# Antibody swaps against a DUF488 domain-containing protein

The target is a DUF488 domain-containing protein from Candidatus Bathyarchaeota archaeon.

Target sequence: MPIFTTYLSYLKKFDYNPLKIFPTSLESTLIYYVMRDRGNNEVAPDELILAMVKRKDISWESYCRHYEDKLVMPRAQEWMQKRAEESKQGHNVILVCFEKSPQQCHRRLLAEAISKQFGADYKGELTLYQ

Starting antibody Fv, numbered sequentially along each chain: VH: EVQLVESGGGLVKPGGSLKLSCTASGFTFSLYPMSWVRQTPEKRLEWVAFIGHDGLLKYYPDTVKGRFTISRDNAENTLYLQMSSLKSEDTAIYYCARMTPKGMDYWGLGTTLTVSS VL: DIQMTQSPSSLSASLGGRVTITCKASQDIIKLLAWYQHKPGKGPRLLIHYLTRLLPGIPSRFSGSGSGRDYSFSISNLEPEDVATYYCLQSKITFSFGAGTKLELK

A model of the two together, with the target as the first chain:
């Protein structure tokens, strides 16, 4: 079962009901908000680094490398391992942040890291049937 | 060959300060996050600081937060640990270690700090 | 914090033999365990990460296993270069190391 990424406004179109997006699975769909202060700060960007890239004090490439540095720490590793195990158990796992483009949000980097380090199947951005 | 060489350890009185250095060679230092890890006299290993590859992200456990500052100079391939308000509990062998997504893959030989009256 | 109890503290074995080292965690560490080799005059080196994954260049005679709180590390077909001290490390909550196991050849 895969890991997907999306943005908050996409889920709002469906009243946060992922069943409209996926065929019914045997296991529940798990949604994780990975922006700051939504209960998953282990893998959310640090506030200072995020502010720096938004002000263009650092490049997007530099921001991505900063974010990846954060992911080597134990709490982030534990968080990532748990998502990979949920995916292995048959759940559709969705990682959500604010930015519409995955190229402007850490969610793609996080999903790719989970896939590479723990073997989960990252299928990219959630696609809209409707 | 990856090498990490710590220096700057010594004997310091409680309340004192000391700065440790770690010189890196055999790899592109500026691409890797780094950590300091210490081994207490009781043989426990304790992580004490982390720094991101360009020096911007820094993390510390509560036991040293506010007293220890990690820093790096990528032009000189050198990692630092500035320690202040030292306590007897800070007595340890201090190692620097290179970080990767797989873990701390290479460590130095260590430098000894003794905090004693 | 998570306590890691490593045993034995030392052992001797013959060339070509097999040894097993254990680490017991104070709580479930969900396979977030690594094994390190430390030779005199050198720094520690990472051998195994995420329980079973060998780093590039590490021989397959090194292996790791376990689950929950109970973990093992084995070396088969012992060679002279395997003389070292071996440590486990958990990375679920901060970093906690075992006390080490010194391996010597008979």
């Amino acid at each position: 079962m895969p890991i997907f990424t999306t943005y908050l406004s996409y889920l709002k179109k469906f009243d946060y009901n992922p069943l409209k997006i996926f065929p019914t699975s045997l296991e529940s769909t798990l949604i994780y908000y990975v922006m700051r202060d939504r209960g998953n700060n282990e893998v959310a960007p640090d506030e200072l680094i995020l502010a720096m890239v938004k002000r263009k004090d650092i490049s997007w490439e530099s921001y991505c490398r900063h974010y990846e540095d954060k992911l080597v720490m134990p709490r982030a590793q534990e968080w990532m391992q748990k998502r990979a195990e949920e995916s292995k158990q048959g759940h559709n796992v969705i990682l959500v942040c604010f930015e519409k483009s995955p190229q402007q949000c850490h969610r793609r980097l996080l999903a790719e890291a989970i896939s590479k380090q723990f073997g989960a199947d990252y299928k990219g951005e959630l696609t809209l049937y409707q | 060959e990856v090498q990490l060489v710590e220096s700057g350890g010594g004997l310091v009185k409680p309340g004192g300060s000391l700065k440790l250095s770690c010189t890196a060679s055999g790899f592109t230092f500026s691409l890797y996050p780094m950590s300091w890890v210490r081994q207490t006299p009781e043989k426990r290993l304790e992580w004490v600081a982390f720094i991101g590859h360009d020096g911007l992200l820094k993390y510390y456990p509560d036991t040293v937060k506010g007293r220890f500052t990690i820093s790096r100079d990528n032009a000189e391939n050198t990692l630092y640990l500035q320690m202040s308000s030292l306590k007897s509990e800070d007595t340890a062998i201090y190692y620097c270690a290179r970080m990767t997504p797989k873990g701390m893959d290479y460590w130095g030989l260590g430098t000894t700090l003794t905090v004693s009256s | 914090d998570i306590q890691m109890t490593q045993s034995p503290s030392s052992l001797s074995a013959s060339l070509g033999g097999r040894v097993t080292i254990t680490c017991k965690a104070s709580q479930d560490i969900i396979k977030l365990l690594a094994w390190y080799q430390h030779k005199p005059g050198k720094g520690p080196r990472l051998l195994i990460h995420y329980l079973t994954r060998l780093l590039p260049g590490i021989p397959s005679r090194f292996s790791g296993s376990g689950s929950g709180r109970d973990y093992s590390f084995s070396i088969s077909n012992l060679e002279p270069e395997d003389v070292a001290t071996y440590y486990c490390l958990q990375s679920k909550i901060t970093f906690s190391f075992g006390a080490g196991t010194k391996l010597e050849l008979k």

All structures and binding effects here are model predictions, and experiments might show otherwise.

## Round 1: heavy-chain Pro101→His

Pro101 in CDR-H3 rests against target Val72 and Gln117. Should Pro101→His be considered a gain-of-binding variant?

Prediction: Yes, it gains binding and becomes the incumbent.

Histidine keeps only the Gln117 contact, while heavy-chain Pro33 and Phe50 lose touch with target Asp69 and Val72, respectively. The contacts do not explain the gain; removing proline may relax the loop.

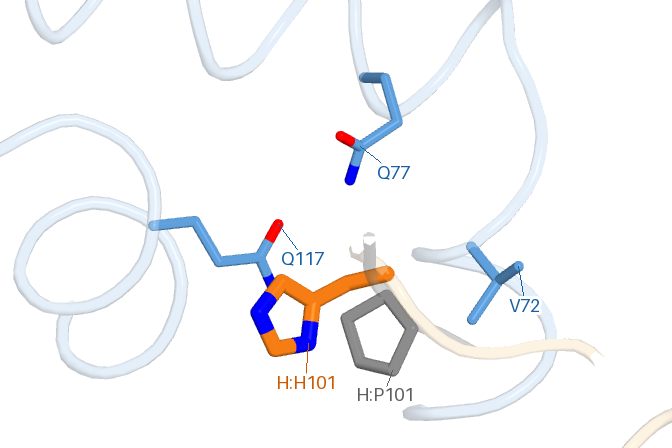
Heavy-chain Pro101→His near target Val72 and Gln117, with the old side chain gray, the new orange and target residues blue. The close-ups each come from a single predicted structure, whose polar contacts are dashed; the discussion ignores those that don't recur across predictions.

## Round 2: light-chain Ser91→Asp

Ser91 in CDR-L3 grazes target Pro74. Is binding increased, decreased or unchanged by Ser91→Asp?

Prediction: Greatly decreased. The incumbent stays.

Aspartate also only grazes Pro74, and light-chain Phe95 loses target Met73. A negative charge with no partner is probably costly beside this nonpolar patch.

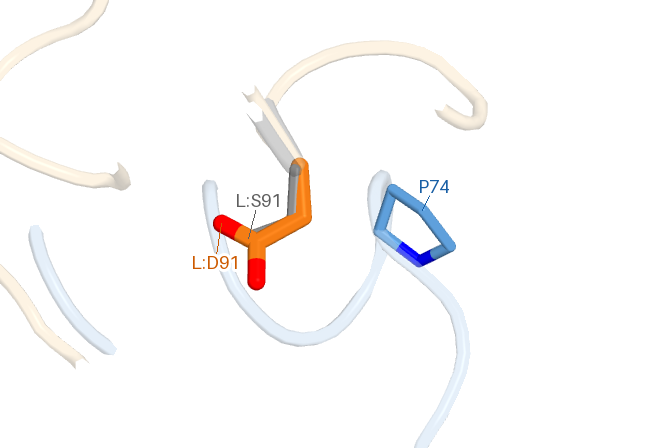
Light-chain Ser91→Asp beside target Pro74.

## Round 3: heavy-chain Gly52→Arg

Gly52 in CDR-H2 makes marginal contact with target Asp69. Following Gly52→Arg, how does the binder compare with the incumbent?

Prediction: It binds far worse, and the swap is dropped.

No reliable binding pose emerges. Although arginine could in principle pair with Asp69, a site that holds glycine may lack room for so long a side chain.

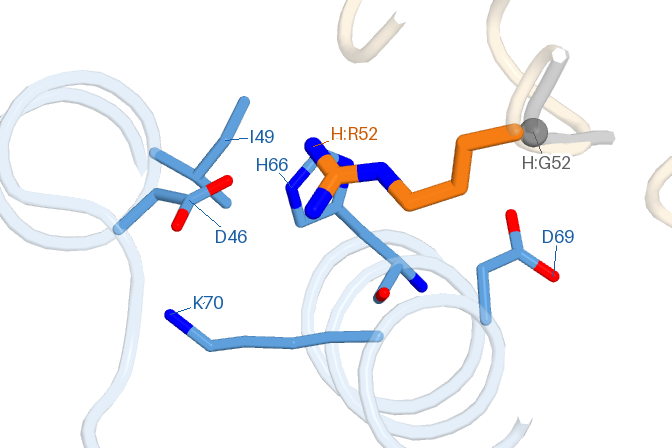
Heavy-chain Gly52→Arg, laid onto the incumbent's pose, near target His66, Asp69 and Lys70.

## Round 4: heavy-chain His101→Asp

His101 in CDR-H3 leans on target Gln117. Does the binder bind better with His101→Asp?

Prediction: No, about the same. Histidine stays.

Aspartate keeps that contact and forms a salt bridge with target Lys116, whose benefit may be offset by the cost of shedding water. That two such different residues do equally well suggests the earlier gain comes from losing proline.

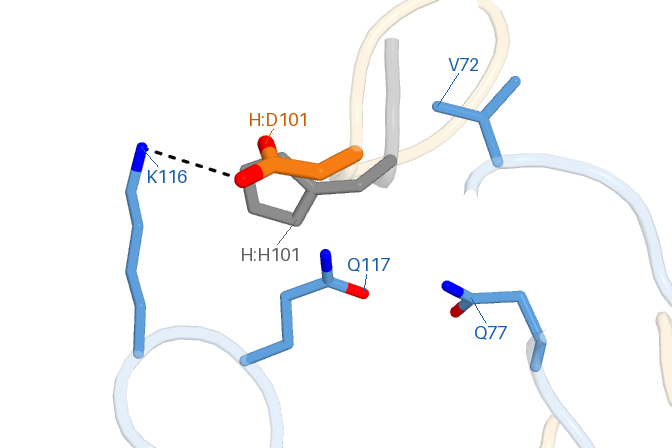
Heavy-chain His101→Asp near target Lys116 and Gln117.

## Round 5: light-chain Phe95→Tyr

Phe95 in CDR-L3 sits against target Met73 and Pro74. Does Phe95→Tyr leave binding unchanged?

Prediction: No, binding goes down, so phenylalanine stays.

Tyrosine holds Pro74 but loses Met73. Its added hydroxyl makes no hydrogen bond to the target and probably suits this greasy surface poorly.

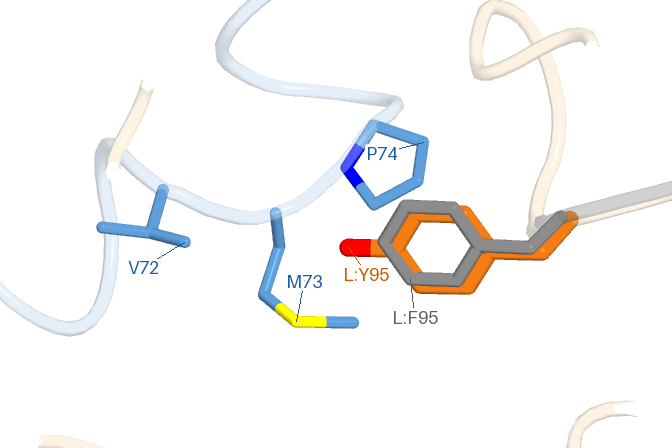
Light-chain Phe95→Tyr beside target Met73 and Pro74.

## Round 6: light-chain Leu32→His

Leu32 in CDR-L1 nestles against target Glu78, Gln81 and Phe118. How does binding shift, if at all, with Leu32→His?

Prediction: It shifts sharply downward. Leucine stays.

The variant has no dependable pose, so new contacts cannot be read. A flat, polar ring may be a poor substitute for a branched hydrocarbon beside Phe118.

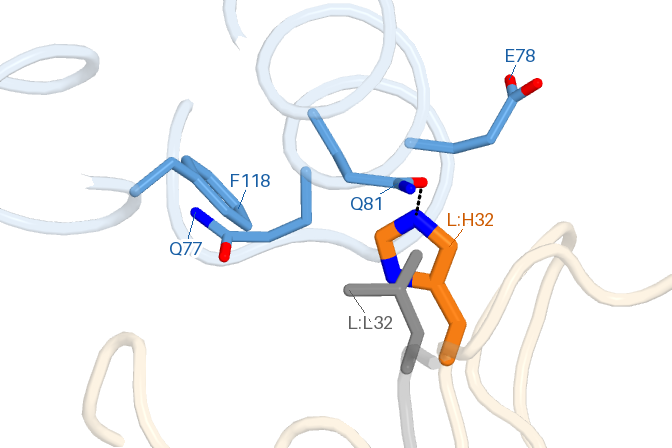
Light-chain Leu32→His near target Glu78, Gln81 and Phe118.

## Round 7: heavy-chain Met99→Tyr

Met99 in CDR-H3 touches target Val72. Should Met99→Tyr be considered a gain-of-binding variant?

Prediction: No, it loses binding and is set aside.

Tyrosine still meets Val72, now joined by heavy-chain Phe50, while light-chain Phe95 loses target Met73. The bulkier side chain may crowd its neighbours where the two antibody chains meet.

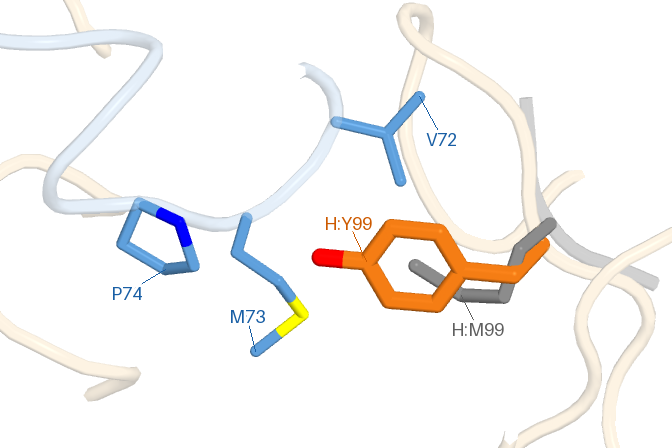
Heavy-chain Met99→Tyr near target Val72, Met73 and Pro74.

## Round 8: light-chain Tyr50→His

Tyr50 in CDR-L2 lies against target Gln81 and Phe118. Is binding increased, decreased or unchanged by Tyr50→His?

Prediction: Essentially unchanged. The incumbent stays.

Histidine keeps Phe118 and trades the Gln81 contact for a hydrogen bond to target Gln77. Light-chain Leu32 likewise moves from Gln81 to Gln77. The new polar contact plausibly balances the lost packing.

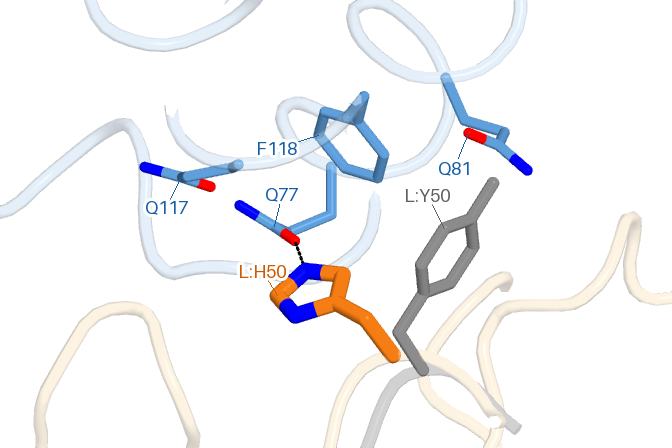
Light-chain Tyr50→His near target Gln77, Gln81 and Phe118.

## Round 9: light-chain Ile93→Gly

Ile93 in CDR-L3 presses against target Arg75. Following Ile93→Gly, how does the binder compare with the incumbent?

Prediction: It binds better, and this design, which also carries heavy-chain His101, becomes the incumbent.

The Arg75 contact goes, but glycine's backbone hydrogen-bonds to target Glu78 and the backbone of target Pro74. Light-chain Ser91 now packs against Pro74, although Phe95 on the same loop loses target Met73. Removing the side chain seems to let the loop settle closer to the start of this target helix.

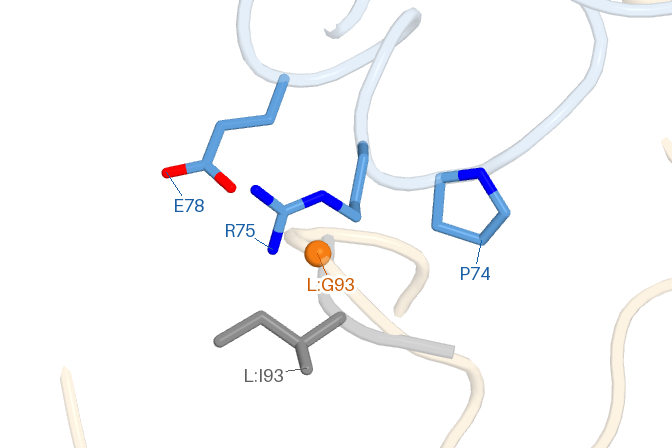
Light-chain Ile93→Gly near target Pro74, Arg75 and Glu78.

## Round 10: heavy-chain Met99→His

Met99 in CDR-H3 still contacts target Val72. Does the binder bind better with Met99→His?

Prediction: No, about the same. Methionine stays.

Histidine keeps Val72 and heavy-chain Phe50 gains it, while light-chain Gly93 loses its bond to the target Pro74 backbone. Since this ring is tolerated, tyrosine's trouble may be its greater size.

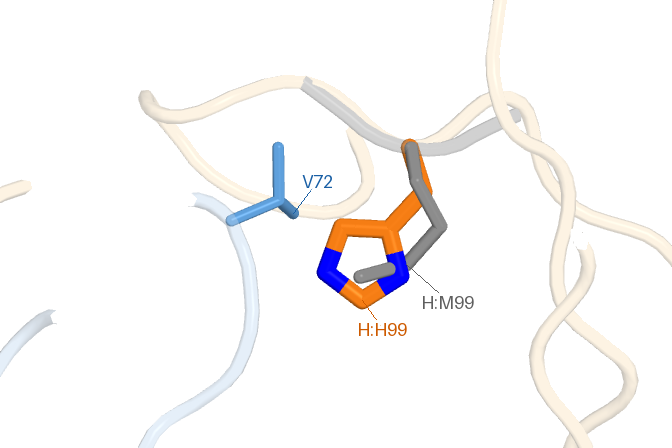
Heavy-chain Met99→His beside target Val72.

## Round 11: light-chain Leu32→Tyr

Leu32 in CDR-L1 remains in contact with target Glu78, Gln81 and Phe118. Does Leu32→Tyr leave binding unchanged?

Prediction: No, binding goes far down. The swap is discarded.

As with histidine, no trustworthy pose results. Both replacements are rigid rings with polar groups, suggesting that this site favors leucine's compact, nonpolar shape.

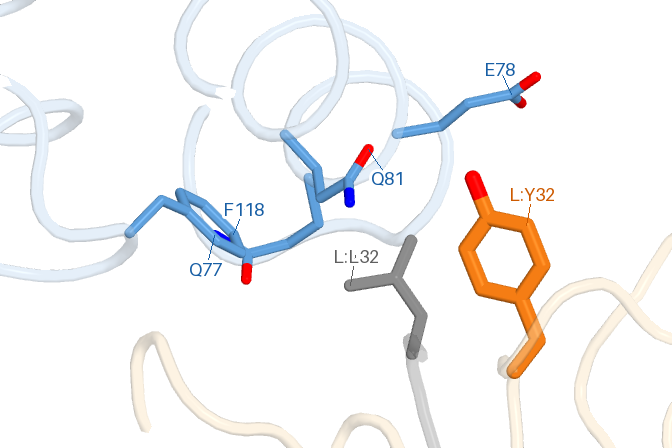
Light-chain Leu32→Tyr, laid onto the incumbent's pose, near target Glu78, Gln81 and Phe118.

## Round 12: heavy-chain Tyr59→Met

Tyr59 in CDR-H2 rests on target Met73. How does binding shift, if at all, with Tyr59→Met?

Prediction: It shifts steeply downward. Tyrosine stays.

Methionine still reaches Met73, but light-chain Ser91 loses its packing against target Pro74, and light-chain Gly93 its backbone bond there. A broad aromatic face may cover Met73 and brace neighbouring CDR-L3 better than a flexible chain can.

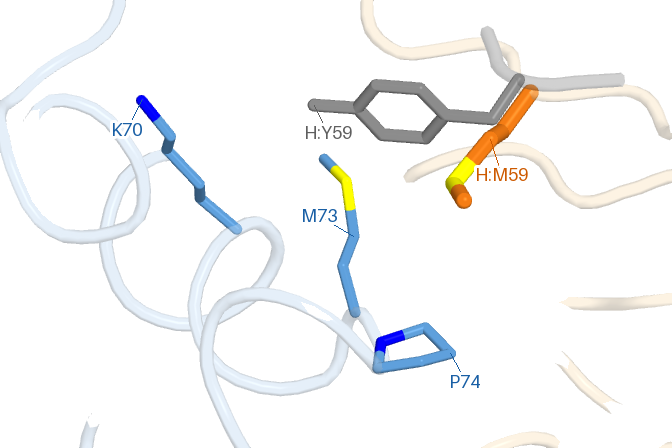
Heavy-chain Tyr59→Met near target Met73 and Pro74.

## Round 13: light-chain Gly93→Ser

Gly93 in CDR-L3 hydrogen-bonds through its backbone to target Pro74 and Glu78. Should Gly93→Ser be considered a gain-of-binding variant?

Prediction: No, it loses binding. Glycine stays.

Serine loses both bonds and only brushes Pro74, which light-chain Ser91 also stops packing against. A new salt bridge from light-chain Lys92 to Glu78 does not compensate. With isoleucine and serine both trailing glycine, even a small side chain appears to obstruct the close approach.

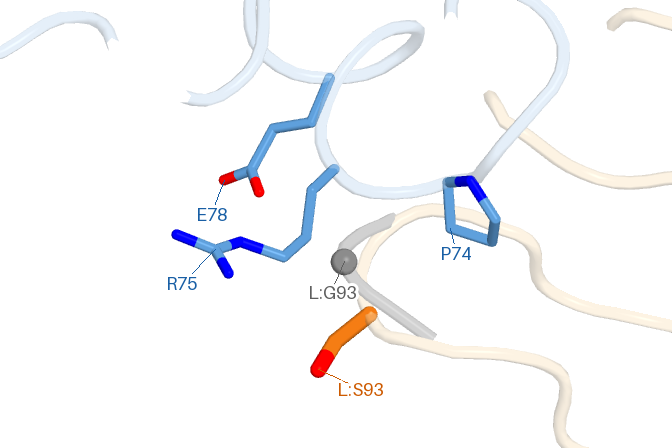
Light-chain Gly93→Ser near target Pro74 and Glu78.

## Round 14: light-chain Arg53→Lys

Arg53 in CDR-L2 hydrogen-bonds to the backbone of target Gln117. Is binding increased, decreased or unchanged by Arg53→Lys?

Prediction: Effectively unchanged. Arginine stays.

Lysine makes the same bond. Either long, positive donor seems able to reach this backbone at the end of a target helix.

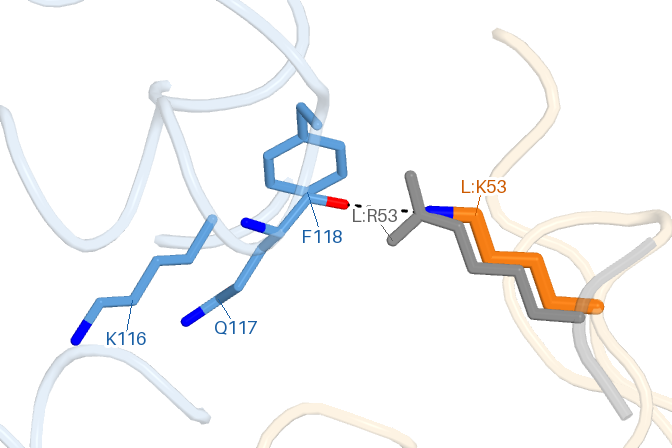
Light-chain Arg53→Lys near target Gln117.

## Round 15: light-chain Ser91→Arg

Ser91 in CDR-L3 now sits against target Pro74. Following Ser91→Arg, how does the binder compare with the incumbent?

Prediction: It binds comparably, and serine stays.

Arginine gives up Pro74, hydrogen-bonds to the target Val72 backbone and packs against target Gln77. Aspartate's earlier loss therefore looks more like a problem of charge than size, though that swap precedes light-chain Gly93.

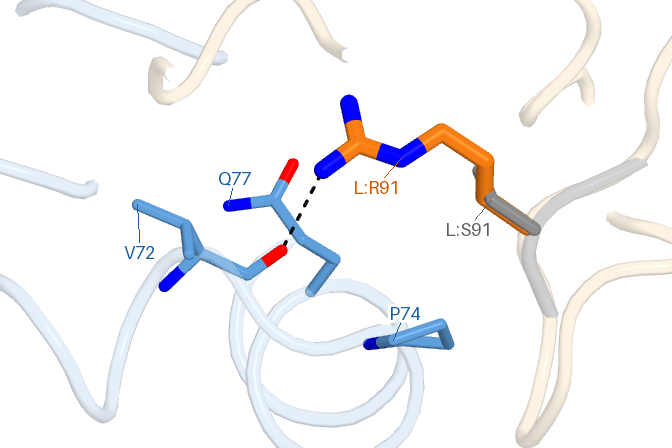
Light-chain Ser91→Arg near target Val72, Pro74 and Gln77.

## Round 16: heavy-chain Leu57→Ile

Leu57 in CDR-H2 lies along target Asp69 and Lys70. Does the binder bind better with Leu57→Ile?

Prediction: No, worse. Leucine stays.

Isoleucine leaves both residues for target Ile49, while heavy-chain Leu56 gains target Met52 and heavy-chain Tyr59 hydrogen-bonds to target Asp46. Branching nearer the backbone may shift the loop away from its fit along the Asp69 helix, outweighing these additions.

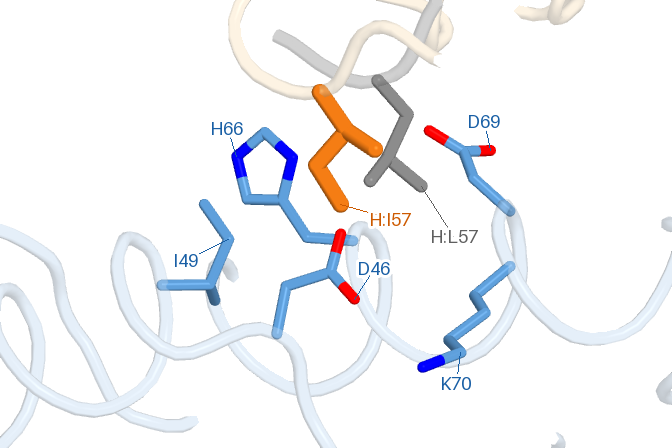
Heavy-chain Leu57→Ile near target Ile49, Asp69 and Lys70.

## Round 17: heavy-chain Tyr59→Trp

Tyr59 in CDR-H2 still covers target Met73. Does Tyr59→Trp leave binding unchanged?

Prediction: Yes, about unchanged. Tyrosine stays.

Tryptophan spans target Met73 and Pro74, but heavy-chain Trp47 loses the former and light-chain Ser91 the latter. The larger ring seems to take over its neighbours' contacts. Set beside methionine's result, this suggests an aromatic preference.

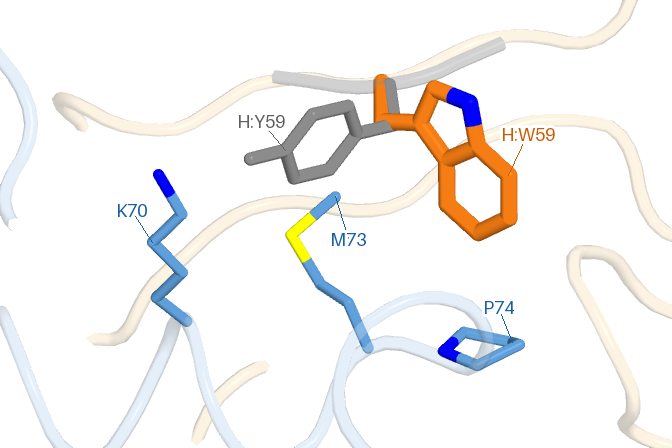
Heavy-chain Tyr59→Trp beside target Met73 and Pro74.

## The resulting design

The best design carries heavy-chain Pro101→His and light-chain Ile93→Gly. It is predicted to bind better than the starting antibody, with moderate confidence in the modelled interface.

Final sequence: VH: EVQLVESGGGLVKPGGSLKLSCTASGFTFSLYPMSWVRQTPEKRLEWVAFIGHDGLLKYYPDTVKGRFTISRDNAENTLYLQMSSLKSEDTAIYYCARMTHKGMDYWGLGTTLTVSS VL: DIQMTQSPSSLSASLGGRVTITCKASQDIIKLLAWYQHKPGKGPRLLIHYLTRLLPGIPSRFSGSGSGRDYSFSISNLEPEDVATYYCLQSKGTFSFGAGTKLELK

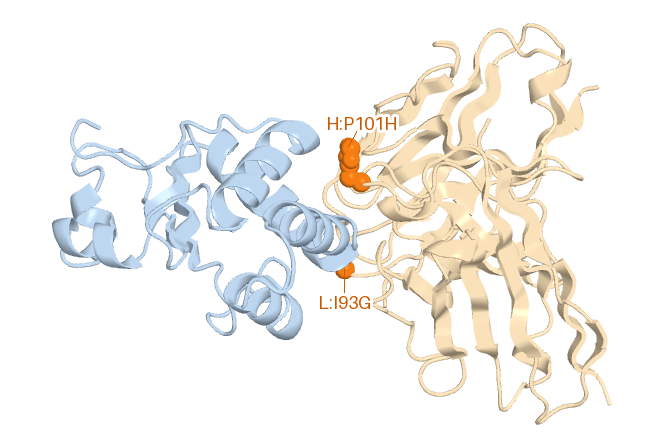
The final complex, with the target pale blue, the binder pale orange and the changed side chains as orange spheres.

## What the predictions favor against this target

Target Val72, Met73 and Pro74 form a nonpolar centre, met by heavy-chain Trp47, Phe50, Tyr59 and Met99 and light-chain Phe95. The predictions favor tyrosine or tryptophan over methionine at heavy-chain 59, methionine or histidine over tyrosine at heavy-chain 99, and phenylalanine over tyrosine at light-chain 95. Nearby, they favor glycine at light-chain 93, whose backbone reaches target Pro74 and Glu78, and serine or arginine over aspartate at light-chain 91.

On one flank, target Gln81 and Phe118 suit leucine at light-chain 32, where histidine and tyrosine bring large predicted losses. Light-chain 50 accepts either ring. Around target Gln117, arginine or lysine serves at light-chain 53, and histidine or aspartate appears preferable to proline at heavy-chain 101.

On the other flank, heavy-chain His53 and Asp54, both untested, hydrogen-bond to target Asp69 and His66, respectively. Here the predictions favor keeping heavy-chain Gly52 and Leu57, and avoiding arginine at the first and isoleucine at the second.